The starting design is an antibody Fv that sits against a largely helical surface of a Rhodopseudomonas toxin, shown here by a sequence that may be just one domain of it.

Target: MARKFRLSEQAEADLNSIWRYIASADVRAANGQIDRLTEAMDLLAEAPLAGRARPEFGAQLRSFFLRGYTIFYVVTPGGIEIARVLHERMDIDPADFS

Starting design: VH: QVQLQESGPGLVKPSETLSLTCTVSGGSISSGSYLWGWIRQPPGKGLEWIGSIYYSGSTQYNPSLKSRVTISVDTSKNQFSLKMNSMTAADTAVYYCARNYYDLSGSQRLTRESYFDYWGQGTLVTVSS VL: QSALTQPPSVSGAPGQRVAISCTGSSANIGAGNAVHWYQQLPRTAPKLLIYGNNKRPSGVPDRFSGSQSGTSASLVITGLQPEDEADYFCQSLDSNGYSAVFGTGTKVTVL

Structure prediction before any mutation:
Amino acid sequence: MARKFRLSEQAEADLNSIWRYIASADVRAANGQIDRLTEAMDLLAEAPLAGRARPEFGAQLRSFFLRGYTIFYVVTPGGIEIARVLHERMDIDPADFS
Amino acid sequence: QVQLQESGPGLVKPSETLSLTCTVSGGSISSGSYLWGWIRQPPGKGLEWIGSIYYSGSTQYNPSLKSRVTISVDTSKNQFSLKMNSMTAADTAVYYCARNYYDLSGSQRLTRESYFDYWGQGTLVTVSS
Amino acid sequence: QSALTQPPSVSGAPGQRVAISCTGSSANIGAGNAVHWYQQLPRTAPKLLIYGNNKRPSGVPDRFSGSQSGTSASLVITGLQPEDEADYFCQSLDSNGYSAVFGTGTKVTVL
């Protein structure tokens, strides 16, 4: 009955890309980073307003920064939906969320 | 169609090193979606994962075997290899190489999927004096 | 380290349904690690039968189905055929998130 996160198709692809990038050097580190990100998503589902409002990218969009990555999400009745997970050095524009 | 073929000696003396090679054909070993694994099966018994390697050379080993196992990759030959030191009679088994697919999936609960979709035919390795 | 537990054997007559359990723990199957199934015909290599708990590779008949609930998984064979007589192994990841762990194996006998 707990509030849950849900991954969009783009967020799922983002996580797989992150895993593959890190795994080329260290599979354990890749697994660890994915765990850290999904643990943050669990916490955000329970406290959706912990992230920063980002209306410049979308009316209901929020973001949460974690050690080199930004989690972009929207609040839903059942928790949150993860829109994107992007590395801090990537360019971000509103089209990334269409 | 990807095919894997084990090669190497079928007989190893106790305390010596096993050396096996897996040749991959019908596809490239340098794929981002796959690791390349070794699995063994003692006669009449179950399957034991030995380890897997990413084409970059990054490895994961079964913790119970890690101290005596080395897996390596040669992308120019489309091959990967197993060395296992200090062989004993307990290491007698059929040794398989296999392609190890890894994916993260699920929209409501992220699920790790790691499985072996193509296998070599296996090679029996006997450890005997 | 920790094997997944399967019954040593199950049997059925042609046309019947059999089920094979795969029992893990909260640390492996219960931690969100998918379960996969392999069929091993006599004197052959294992062959992937079910992946991702319930997905069938191309060429695997729909009489094979998989499911996962809690810390356990199940393989069901409906319409049992003589050629289904084989050893069946489940497989998942261990608690460390990278080690493949296989089940103890189940011999299916067709009566």

Binder residues are marked HC (heavy chain) or LC (light chain) and numbered sequentially along each chain, not by an antibody scheme. All structures and binding changes here are computational predictions, not observations.

CDR-H3 makes most of the contacts, reaching from toxin Leu7 across Asn16 and Trp19 to Asp35 and Thr38. CDR-H2 lies against toxin Ala23, Ser24 and Val27, while CDR-L3 meets toxin Arg28 and Asn31. Each candidate is one mutation of the incumbent, the best design so far, and is compared with it.

Q: In CDR-H3, HC Tyr102 rests on toxin Trp19 and hydrogen-bonds to Asn31. Would you expect Tyr102Met to destabilise the complex?

A: Yes, the complex is predicted to be far less stable. No reliable pose emerges, but a flexible methionine is probably a poor substitute for a flat ring against tryptophan.

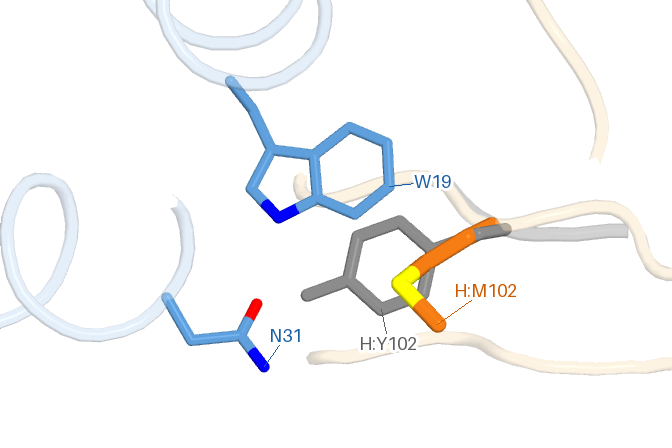
HC Tyr102Met near toxin Trp19 and Asn31, with the old side chain gray, the new one orange and toxin residues blue, as in every close-up. These views use one predicted model apiece and draw its polar contacts as dashes; the text goes by what most predictions agree on, which may be fewer bonds.

Q: HC Leu110, in CDR-H3, lies against toxin Leu7 and Thr38. Would dropping Leu110Tyr from the panel mean missing a better binder?

A: No, predicted binding declines. Tyrosine reaches toxin Phe5, Ile34 and Thr38 but leaves Leu7. HC Arg109 ends up near the like-charged toxin Lys4, and LC Gly97 loses its backbone hydrogen bond to toxin Asn31. The larger ring may push the loop out of place.

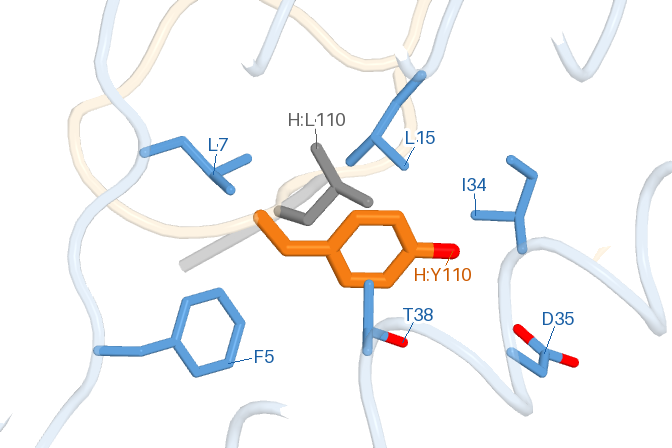
HC Leu110Tyr with toxin Phe5, Leu7, Ile34 and Thr38.

Q: HC Gly106, in CDR-H3, only grazes toxin Leu7 and Glu12. Does Gly106Ala bring about stronger binding?

A: No, modelled binding weakens. Alanine packs against toxin Leu7 and its backbone hydrogen-bonds to Glu12, but the LC Gly97 bond to toxin Asn31 disappears. The loop may need glycine's small size or backbone freedom.

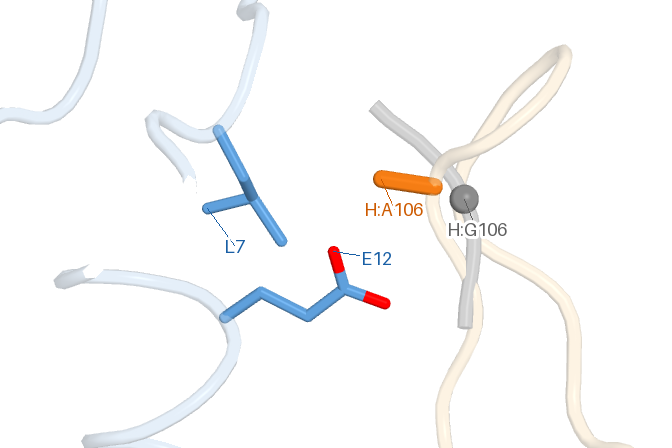
HC Gly106Ala with toxin Leu7 and Glu12.

Q: HC Arg112, in CDR-H3, forms a salt bridge with toxin Asp35. Arg112Tyr would impair recognition of the target: true?

A: True, predicted recognition is severely impaired. The binder cannot be placed with confidence. Neutral tyrosine cannot form the salt bridge, which is the likely cost.

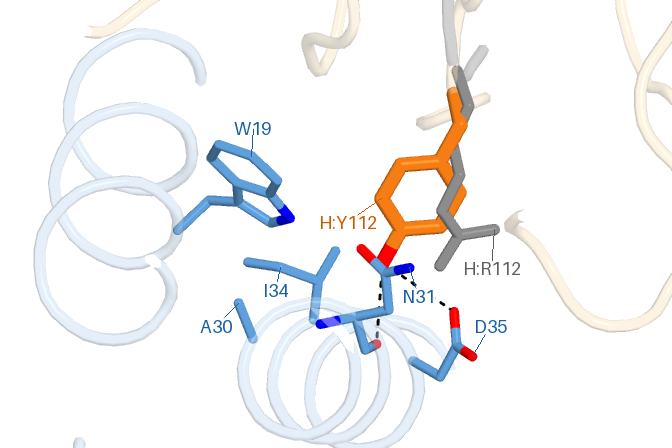
HC Arg112Tyr with toxin Asn31, Ile34 and Asp35.

Q: HC Ser107, in CDR-H3, makes a backbone-to-backbone hydrogen bond with toxin Leu7, on a strand. What would you expect from Ser107Ile?

A: Expect weaker binding, according to the model. The pose is uncertain, though a bulky, branched side chain could hinder the close approach of the two backbones.

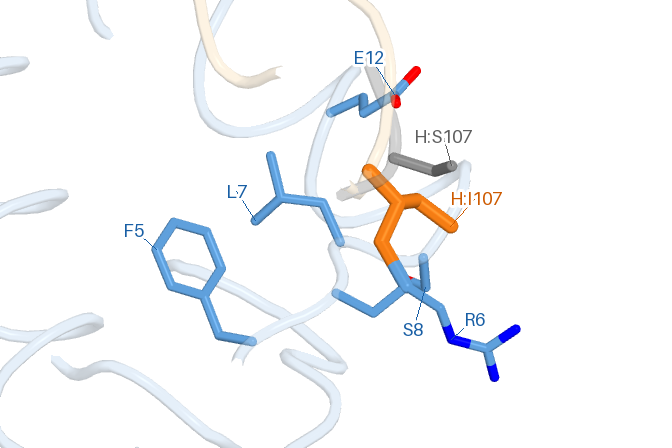
HC Ser107Ile with toxin Arg6, Leu7 and Ser8.

Q: HC Ser58, in CDR-H2, lightly brushes the toxin from Ala23 to Val27. Does Ser58Tyr reduce affinity?

A: Yes, predicted affinity falls sharply. There is no dependable pose to inspect, but the space beside this stretch may be too tight for a ring.

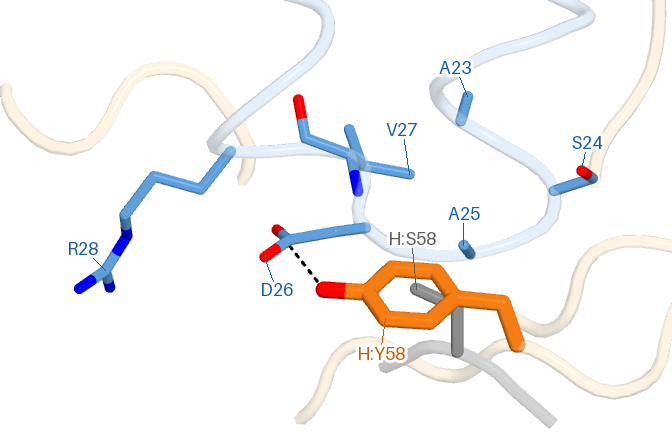
HC Ser58Tyr with toxin Ala23 through Arg28.

Q: LC Tyr98, in CDR-L3, both leans on and hydrogen-bonds to toxin Arg28. Would you expect Tyr98Ser to destabilise the complex?

A: No, the complex is predicted to be more stable, and this candidate becomes the incumbent. Serine still touches toxin Arg28, without the hydrogen bond, while HC Tyr102 gains a hydrogen bond to toxin Trp19. Removing bulk may let the heavy chain settle better, although the contacts offer no clear explanation.

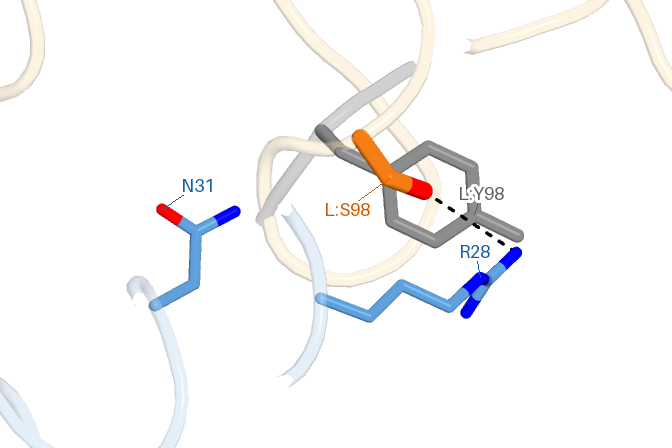
LC Tyr98Ser with toxin Arg28 and Asn31.

Q: HC Gly106 still sits just within reach of toxin Leu7 and Glu12. Would passing over Gly106Leu mean missing a better binder?

A: No, computed binding declines steeply, and no trustworthy pose is found. Alanine hurts here and leucine hurts more, which suggests little room for any side chain.

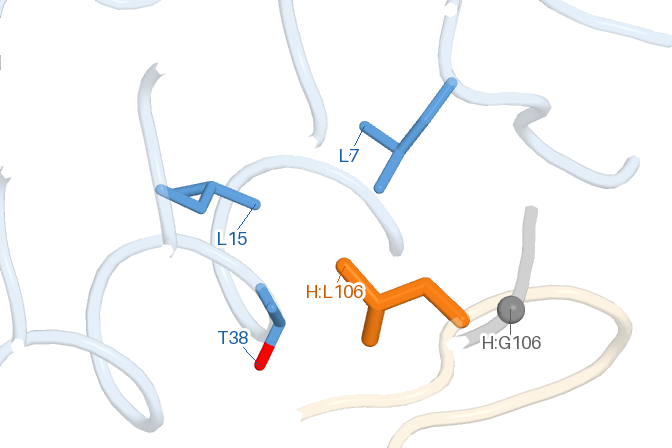
HC Gly106Leu with toxin Leu7, Leu15 and Thr38.

Q: HC Tyr54, in CDR-H2, packs against toxin Ala23 and Ser24. Does Tyr54Phe give stronger binding than the incumbent?

A: Yes, stronger binding is predicted, and the mutation is carried forward with LC Tyr98Ser. The ring keeps its contacts and adds toxin Trp19 and Val27. Without the hydroxyl, it probably fits this mostly nonpolar patch better. HC Tyr102 loses its hydrogen bond to toxin Asn31 and gains a backbone one to Arg20. HC Ser58 gains contact with toxin Ala25, while HC Leu110 leaves toxin Thr38.

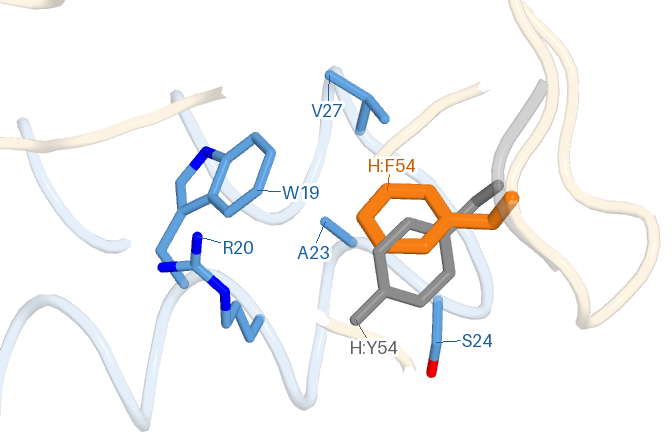
HC Tyr54Phe with toxin Trp19, Ala23, Ser24 and Val27.

Q: HC Tyr102 now rests on toxin Trp19, with its backbone hydrogen-bonded to Arg20. Is it true that Tyr102Trp would impair recognition?

A: True, recognition is predicted to suffer. Tryptophan keeps both interactions, so the contacts do not explain the loss. Its larger ring system may simply fit less well.

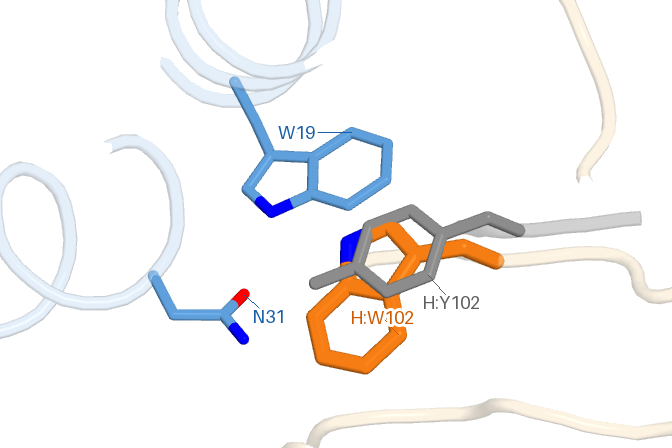
HC Tyr102Trp with toxin Trp19 and Asn31.

Q: HC Ser58 now hydrogen-bonds to the backbone of toxin Ala23 and touches Ser24 and Ala25. What would you expect from Ser58Tyr in this setting?

A: Expect much weaker binding again, with the model unable to settle on a pose. A small hydroxyl side chain can tuck against the toxin backbone where tyrosine probably cannot.

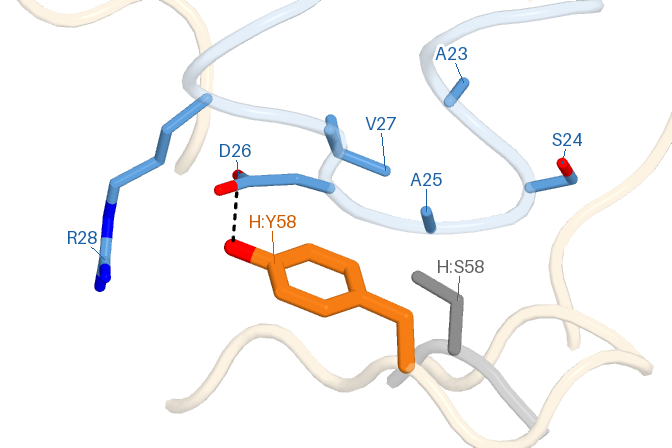
HC Ser58Tyr with toxin Ala23, Ser24 and Ala25.

Q: HC Leu104, in CDR-H3, nestles among toxin Leu15, Asn16, Trp19 and Ile34, and its backbone hydrogen-bonds to Asn16. Does Leu104Phe lower affinity?

A: Yes, computed affinity decreases. Phenylalanine keeps the other contacts but loses toxin Leu15. HC Leu110 regains toxin Thr38, while HC Ser58 and HC Gln108 lose their packing on toxin Ala25 and Arg6, respectively. This hydrophobic site seems to suit a branched aliphatic side chain better than a flat ring.

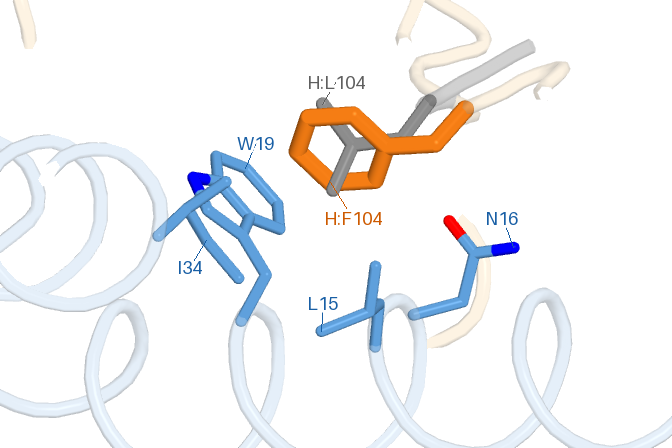
HC Leu104Phe with toxin Leu15, Asn16, Trp19 and Ile34.

Q: Would you expect Tyr102Arg, replacing the HC residue that contacts toxin Trp19 and Arg20, to destabilise the complex?

A: Yes, a large loss of stability is predicted. Arginine still lies on toxin Trp19, but the backbone bond to Arg20 is gone, and a positive charge near that arginine may be unwelcome. Since methionine also costs much more than tryptophan, an aromatic ring appears to matter here.

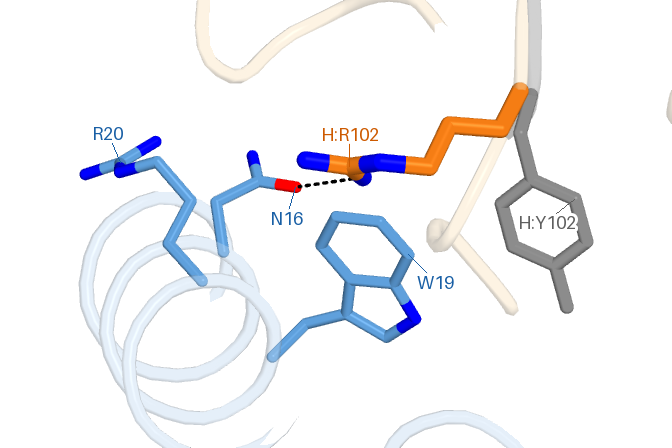
HC Tyr102Arg with toxin Asn16, Trp19 and Arg20, the old binder overlaid on the new pose.

Q: HC Gln60, in CDR-H2, lies against toxin Val27. Would leaving out Gln60Leu mean missing a better binder?

A: No, binding is predicted to decline. Leucine still touches toxin Val27, and CDR-H3 gains contacts, including a restored salt bridge from HC Asp103 to toxin Arg20. However, HC Phe54, Ser56 and Ser58 lose contacts with toxin Trp19, Ser24 and Ala23, respectively. CDR-H2 may sit less well with a nonpolar residue here.

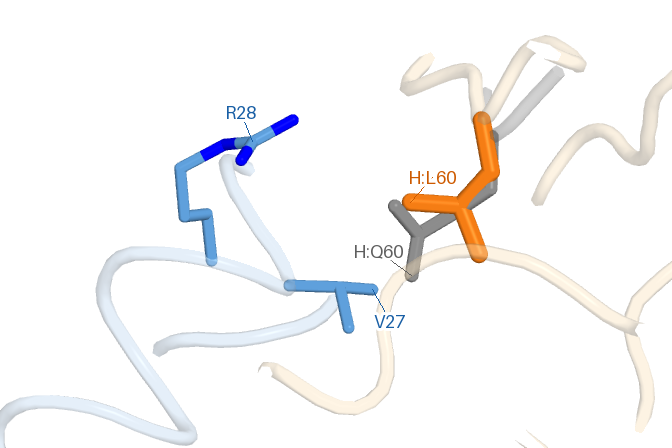
HC Gln60Leu with toxin Val27 and Arg28.

Q: At that same contact between HC Gln60 and toxin Val27, does Gln60Phe bring about stronger binding?

A: No, modelled binding weakens greatly. The ring packs on toxin Val27, while HC Tyr102 regains toxin Asn31 and HC Leu110 regains toxin Thr38, so the contacts leave the drop unexplained. Both hydrophobic replacements lose ground, suggesting a preference for slender, polar glutamine.

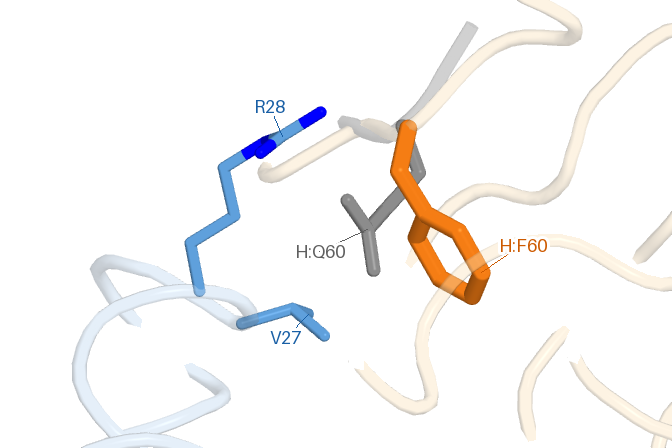
HC Gln60Phe with toxin Val27 and Arg28.

Q: HC Asp103, in CDR-H3, starts out bonded to toxin Asn16 and Arg20, but in the incumbent it only skims Asn16. Asp103Trp would impair recognition: true?

A: Not true; predicted recognition improves, and this candidate becomes the incumbent. Tryptophan packs against toxin Glu12 and Asn16 and hydrogen-bonds to Glu12. HC Tyr55 also gains contact with toxin Ser24, and HC Leu110 with toxin Thr38. An underused negative charge gives way to a broad ring with a hydrogen-bond donor, which probably suits the acidic Glu12.

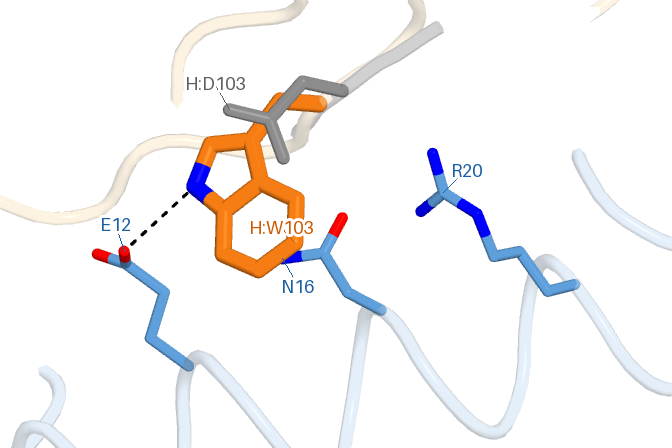
HC Asp103Trp with toxin Glu12, Asn16 and Arg20.

The best design overall combines LC Tyr98Ser, HC Tyr54Phe and HC Asp103Trp. It is predicted to bind far better than the start, with a confidently modelled interface.

Final design: VH: QVQLQESGPGLVKPSETLSLTCTVSGGSISSGSYLWGWIRQPPGKGLEWIGSIFYSGSTQYNPSLKSRVTISVDTSKNQFSLKMNSMTAADTAVYYCARNYYWLSGSQRLTRESYFDYWGQGTLVTVSS VL: QSALTQPPSVSGAPGQRVAISCTGSSANIGAGNAVHWYQQLPRTAPKLLIYGNNKRPSGVPDRFSGSQSGTSASLVITGLQPEDEADYFCQSLDSNGSSAVFGTGTKVTVL

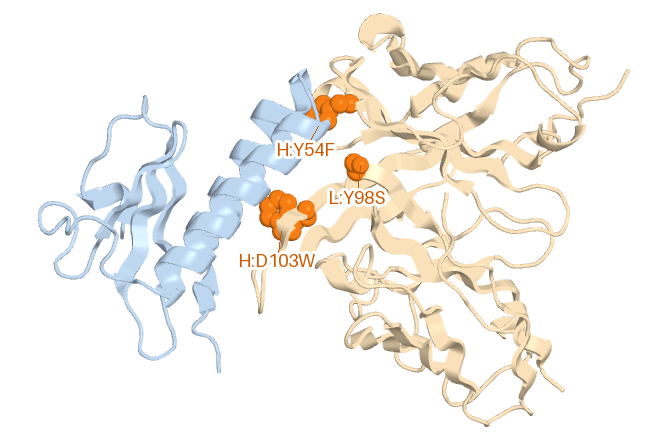
The whole final complex, with the toxin pale blue, the binder pale orange and side chains that differ from the start as orange spheres.

Q: What does this toxin want from a binder?

A: The predictions favor an interface carried by CDR-H2 and CDR-H3, with aromatic rings around toxin Trp19: phenylalanine at HC 54 and tyrosine at HC 102. They favor tryptophan at HC 103 against toxin Glu12 and Asn16, leucine at HC 104 against toxin Leu15 and Ile34, and leucine at HC 110 by toxin Thr38. Arginine at HC 112 supplies the positive partner for toxin Asp35.

Elsewhere they favor small or polar residues: glycine at HC 106, serine at HC 58, HC 107 and LC 98, and glutamine at HC 60. They argue against added bulk at HC 58, 104, 106, 107 and 110, hydrophobic replacements at HC 60, and losing the ring at HC 102 or the charge at HC 112. A light contact does not necessarily leave room to fill: tryptophan helps at HC 103, but even alanine is predicted to cost binding at HC 106.